The target is phosphoribosyl-AMP cyclohydrolase from Haloarcula marismortui: MTDVDLAFDEQEYIPAVAQDADSGDVLMLAYVTEEALRKTRETGEAHYYSRSRDELWHKGGTSGHTQAVKEVRVDCDGDALLYIVDQTGGACHTGYESCFHRTVDGETVGEQVFDPDDVY

The starting binder is a 123-residue nanobody: EVQLVESGGGVVQPGGSLRLSCAASGFTLSDAVSYWYRQAAGIERELIASINVIDYIRYVDSVKGRFTISRDNSENTMYLQMNSLRAEDTGLYYCTAEITKPDGDEDTSRDYWGQGTLVTVSS

Predicted structure:
Amino acid sequence: MTDVDLAFDEQEYIPAVAQDADSGDVLMLAYVTEEALRKTRETGEAHYYSRSRDELWHKGGTSGHTQAVKEVRVDCDGDALLYIVDQTGGACHTGYESCFHRTVDGETVGEQVFDPDDVY
Amino acid sequence: EVQLVESGGGVVQPGGSLRLSCAASGFTLSDAVSYWYRQAAGIERELIASINVIDYIRYVDSVKGRFTISRDNSENTMYLQMNSLRAEDTGLYYCTAEITKPDGDEDTSRDYWGQGTLVTVSS
Repeated sequence: MTDVDLAFDEQEYIPAVAQDADSGDVLMLAYVTEEALRKTRETGEAHYYSRSRDELWHKGGTSGHTQAVKEVRVDCDGDALLYIVDQTGGACHTGYESCFHRTVDGETVGEQVFDPDDVY
Repeated sequence: EVQLVESGGGVVQPGGSLRLSCAASGFTLSDAVSYWYRQAAGIERELIASINVIDYIRYVDSVKGRFTISRDNSENTMYLQMNSLRAEDTGLYYCTAEITKPDGDEDTSRDYWGQGTLVTVSS
């Protein structure tokens, strides 16, 4: 239960942005059902909803690159979430800290922080 | 078929102890994040303890210092040792497992639940 109204009555899932608590960097954007948010709040680890697989998504659950959630914030309309997280390892399966590591022109920004072949 | 079976519940006086067991079949327990939930009458289920795939353990504040989660991989069984029991610990205790599989760039998961074992703390 939350003290603010969330748009789950109108939408099966809402977007959530994960932001690194220390650096302030945006790490990823994903989607969250009411169940995924409840699991996140209960466990303290970020859970999302995989729309392509129609299943709960425990970020880093097999790799250990989990996101310890320090705070969940809500946008002013109640239809988007901000997860403030301590990210273990990197947020992206490509080995980068952030999933936003390419520009629209195809240039890579940031650095790989792990070799994805060693983890995934 | 994935199954979780709780046992060890019963009636105990305040200050007493119980040990709950959760026997798993159909998967290897150490490959899943395992949880203990409890549910008192008329209240939503409450996560009280967890152990993840790298043996990191968490407890909710109300049970810290009184409850101990452990796992015996040779028996594929998880335990909850409950000491210094209080009336507010009364409820139906569930073990659950979150089994996570890599699936492309996402780690999808499914939760599996046992049937529950009843703990009653009464004088």

The site runs from a target helix bearing K39, E42 and T43, through strands and loops containing R53, E55, W57 and H58, to a glycine-rich loop around T62. All structures and binding outcomes here come from computation, not measurement. Residues are numbered sequentially along each chain, not by an antibody scheme. Each step modifies the reference, the best design so far, and is compared with it.

## Step 1: K101R

K101R exchanges one positive side chain for another in the binder's CDR3. The starting design has no reliable pose, so K101 has no assignable contacts. The change is predicted to be neutral. The pose stays uncertain, and K101 is retained.

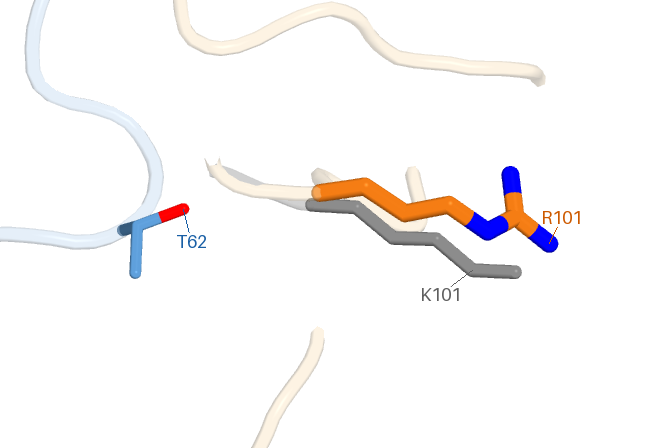
K101R near target T62, with the old side chain gray, the new one orange and target residues blue. The close-ups each come from a single predicted structure, whose polar contacts are dashed; the discussion ignores those that don't recur across predictions.

## Step 2: P102Q and D111N

In CDR3, P102Q frees the backbone from a proline ring and D111N removes a negative charge, both at positions without known partners. The modelled interaction gets weaker. With no dependable pose, contacts cannot explain why, and both changes are dropped.

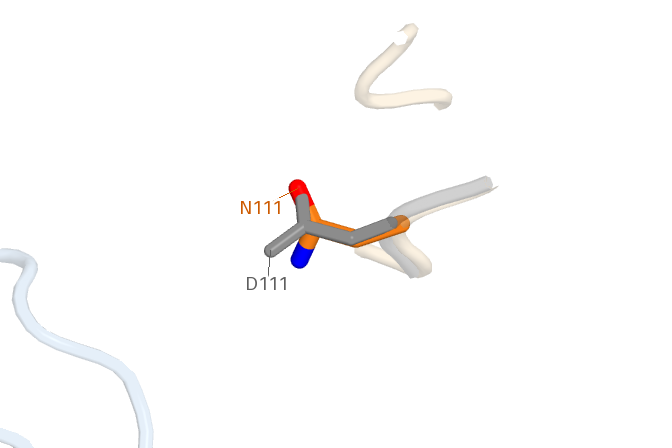
D111N, with the old binder laid onto the new pose and no target residue close enough to draw.

## Step 3: T100S

T100S removes a methyl group from another CDR3 residue whose contacts are undefined. The predicted effect is neutral. The binder still lacks a clear placement, and the reference stands.

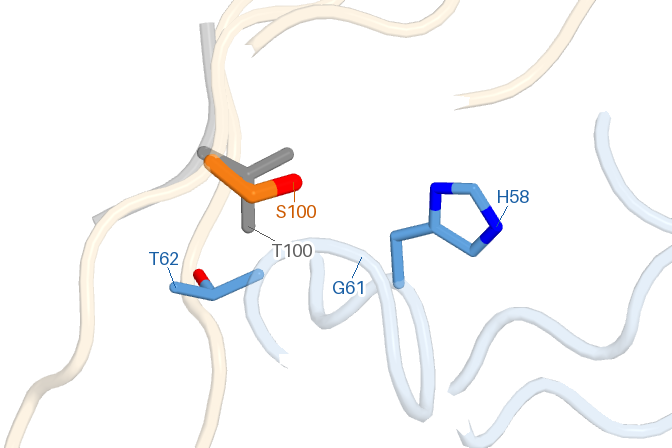
T100S with target H58, G61 and T62.

## Step 4: Y56Q

Y56Q replaces a CDR2 aromatic ring, also without assignable contacts, with a flexible amide. The modelled interaction stays about the same. No convincing pose emerges, so the starting design remains the reference.

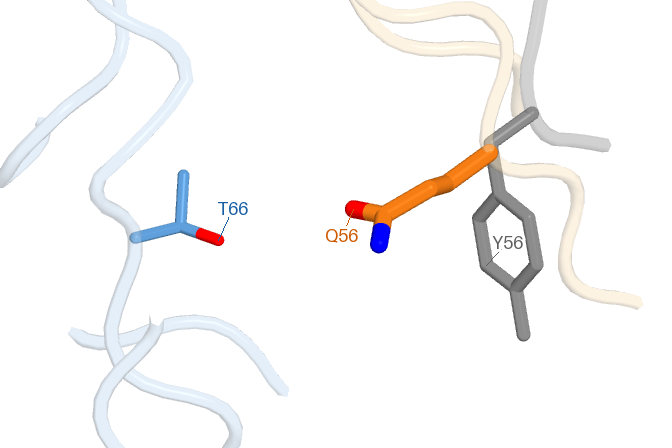
Y56Q with target T66.

## Step 5: Y56Q and T108I

Y56Q is now paired with T108I, which replaces a small polar CDR3 residue with a larger hydrophobic one. Neither old residue has a defined partner. The modelled interaction gets much stronger, and this design becomes the reference.

A credible pose appears, with binder I108 resting against target R53 and E55, while Q56 only grazes target T66 and T88. Since Y56Q alone was neutral, the gain points to T108I, at least alongside Q56. Arginine and glutamate have hydrocarbon stems beneath their charged tips, and isoleucine plausibly covers these.

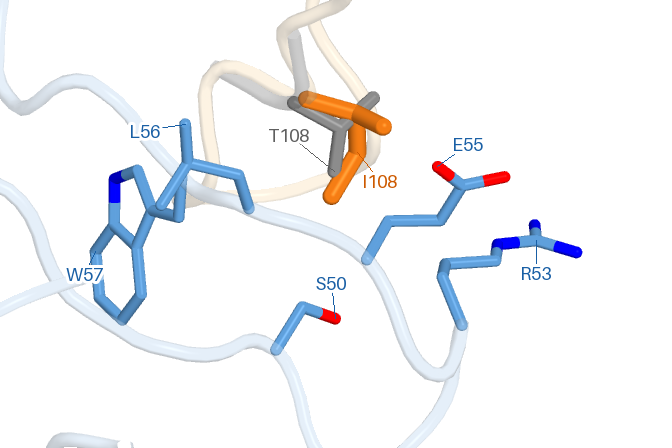
T108I with target S50, R53, E55, L56 and W57.

## Step 6: Q56T and R110K

Q56T shortens the residue that grazes target T66 and T88. R110K alters a CDR3 residue that forms a salt bridge with target E55. Together they are predicted to be deleterious, and neither is kept.

K110 preserves the salt bridge, but T56 has no persistent contact, and binder I54 leaves target G64. A looser CDR2 may outweigh new CDR3 contacts with target S52 and W57, or lysine may substitute imperfectly for arginine.

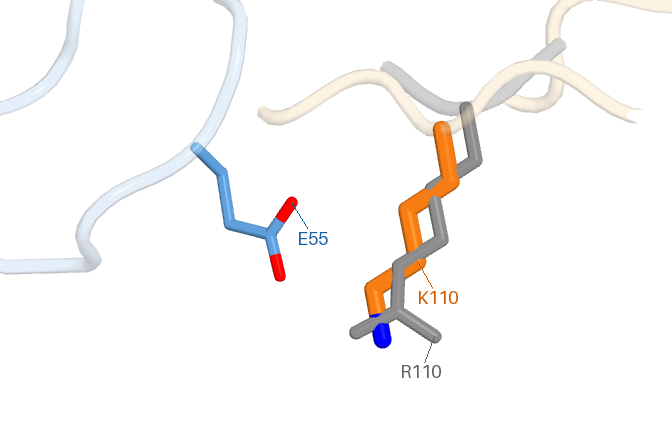
R110K with target E55.

## Step 7: E106Y

Binder E106, in CDR3, hydrogen-bonds to target S50 and lies against S50 and W57. E106Y is predicted to be neutral and is not carried forward.

Tyrosine keeps that packing, reaches target R53 and hydrogen-bonds to S52 instead. Elsewhere, new hydrogen bonds appear, but salt bridges from binder R58 to target E45 and from binder E98 to target K39 vanish. The gains and losses may cancel.

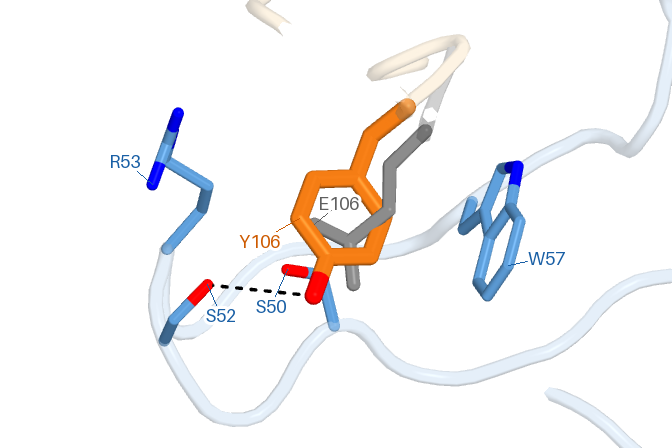
E106Y with target S50, S52, R53 and W57.

## Step 8: E98Y and P102S

E98Y replaces a CDR3 glutamate that forms a salt bridge with target K39 and hydrogen bonds with H47 and H58. P102S replaces a proline resting on target T62. The modelled interaction gets much weaker, and the reference stands.

The binder can no longer be placed reliably. A bulky ring may fit poorly among the glutamate's polar partners, and serine may loosen the loop, but their effects cannot be separated.

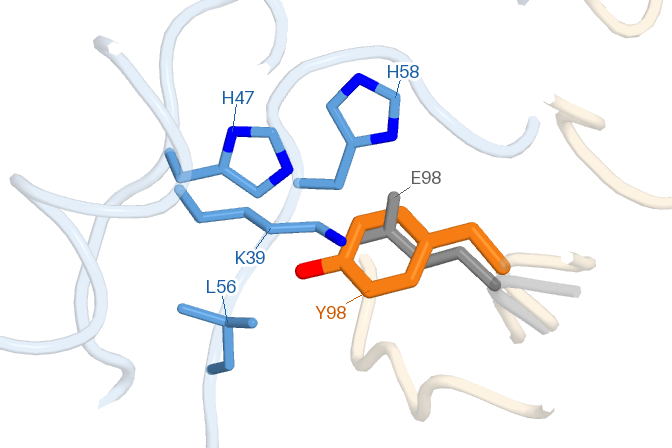
E98Y with target K39, H47, L56 and H58.

## Step 9: T100S and D111L

T100S trims a residue that now touches target G61 and hydrogen-bonds to T62. D111L removes a salt bridge to target K39. The pair is predicted to be beneficial, and both enter the reference.

S100 keeps only the G61 contact, and L111 scarcely reaches K39. However, binder framework residue Y37 now hydrogen-bonds to K39, while binder D107 gains contacts with target W57 and the T62 backbone but loses a backbone bond to H58. This rearrangement may more than repay the losses. T100S was neutral earlier, but in a design without a settled pose, so neither change earns sole credit.

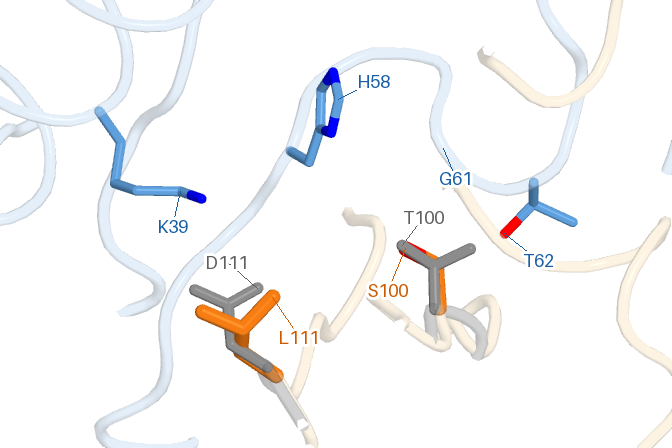
T100S and D111L with target K39, H58, G61 and T62.

## Step 10: D103W and E106K

D103W replaces the CDR3 aspartate that forms a salt bridge with target R53. E106K reverses the charge beside target S50 and W57. The prediction is strongly deleterious, and both are discarded.

No trustworthy pose remains. Position 106 tolerated losing its charge in step 7, so likelier causes are the lost salt bridge, tryptophan's bulk or a new positive charge near R53.

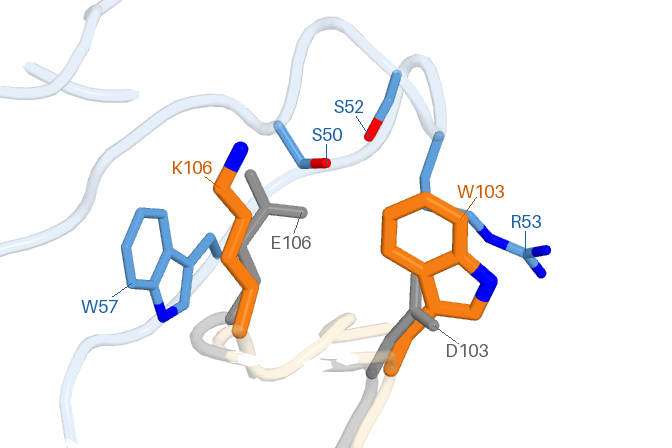
D103W and E106K with target S50, S52, R53 and W57.

## Step 11: P102L

P102L puts leucine in place of the proline that lies against target T62. The modelled interaction gets slightly stronger, and the change joins the reference.

L102 contacts target Y120. Binder D107 also regains its backbone bond with target H58, hydrogen-bonds to W57 and touches G61. The small gain may reflect hydrophobic contact with the tyrosine ring, a better-seated loop, or both.

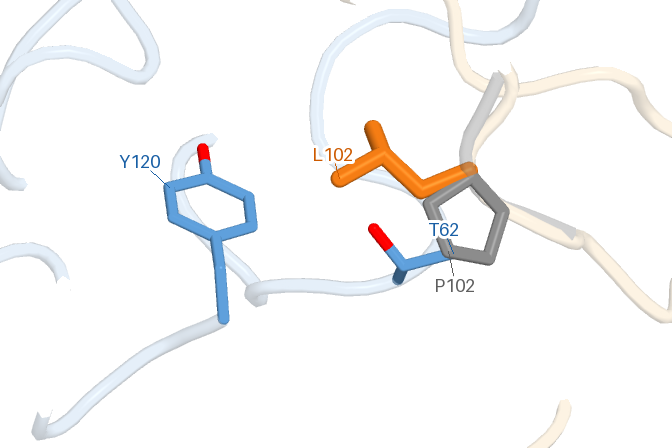
P102L with target T62 and Y120.

## Step 12: E106Y and I108S

E106Y again alters the contact with target S50 and W57, while I108S replaces the isoleucine covering target R53 and E55. This combination is predicted to be strongly deleterious and is not kept.

Y106 packs much as in step 7, though without the bond to target S52. S108 hydrogen-bonds to E55 but loses the packing, and binder Y37 loses its bonds to target K39 and E42. Because E106Y was neutral in an earlier reference, I108S is the likelier cause: a hydrogen bond seems a poor replacement for nonpolar coverage here.

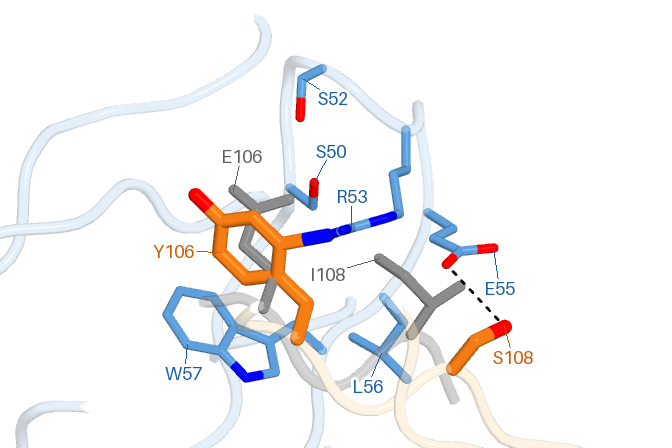
E106Y and I108S with target S50, S52, R53, E55, L56 and W57.

## Step 13: I54L and I108L

I54L, in CDR2, and I108L each move a side-chain branch outward without changing size. I54 touches target G64, and I108 covers target R53 and E55. The modelled interaction becomes much weaker, so both isoleucines stay.

The leucines keep the same partners, so local contacts do not explain the drop. Farther away, contacts shift, and binder Y37 and L47 lose packing against the target helix. Isoleucine's shape may help orient the whole binder, though either position could be responsible.

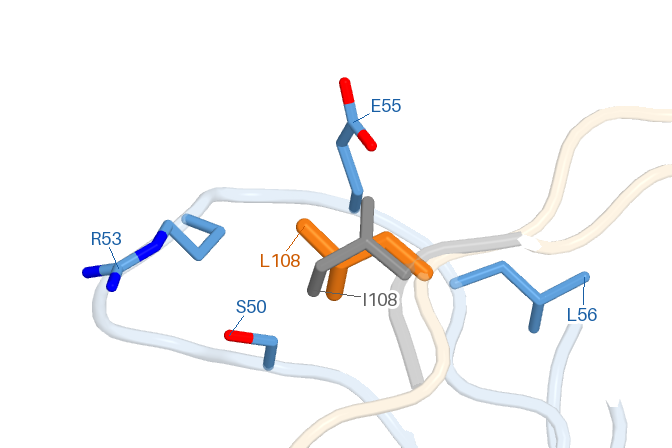
I108L with target S50, R53, E55 and L56.

## Step 14: K101H and D107I

K101H alters a residue that only brushes target T62. D107I replaces an aspartate that hydrogen-bonds to target W57 and T62 and to the backbone of H58, G60 and T62. A strongly deleterious effect is predicted, and neither change is adopted.

The pose becomes uncertain. Isoleucine's side chain cannot accept hydrogen bonds, making D107I the more plausible cause, although K101H is not tested alone.

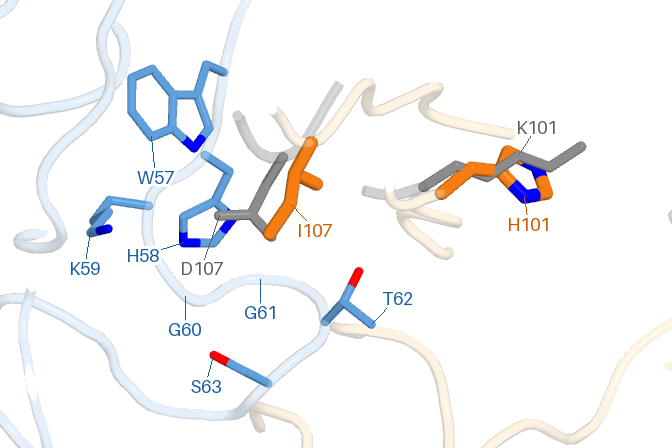
D107I and K101H with target W57, H58 and the loop from K59 to S63.

## The resulting design

The best design comes from step 11 and carries Y56Q, T100S, P102L, T108I and D111L: EVQLVESGGGVVQPGGSLRLSCAASGFTLSDAVSYWYRQAAGIERELIASINVIDQIRYVDSVKGRFTISRDNSENTMYLQMNSLRAEDTGLYYCTAEISKLDGDEDISRLYWGQGTLVTVSS

Its modelled interaction is much stronger than that of the starting design, and its interface is predicted with moderate confidence.

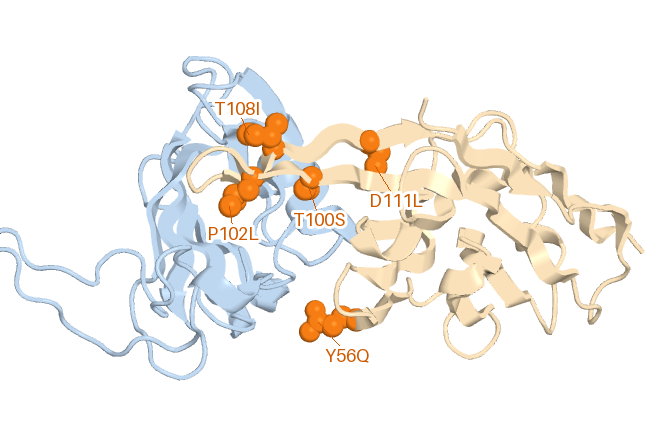
The final complex, with the target pale blue, the binder pale orange and side chains that differ from the start as orange spheres.

## What the target asks of a binder

The predictions favor an interface carried mainly by CDR3. The clearest preference is isoleucine at binder position 108, against target R53 and E55. Around it, they favor keeping binder D107 at the glycine-rich loop, E98 at target H58, and the salt bridges from binder D103 and R110 to target R53 and E55, although these four positions were changed only in pairs.

Binder Y37 and L47 hold the target helix, while binder I54 meets target G64 and binder R58 pairs with target E45. Leucine at 102 brings a slight predicted benefit, and S100 with L111 is favored as a pair. Position 106 accepts glutamate or tyrosine.

The predictions argue against small polar residues at 108, leucine at both 54 and 108, and combinations that put bulky uncharged side chains in place of the acids at 98, 103 or 107.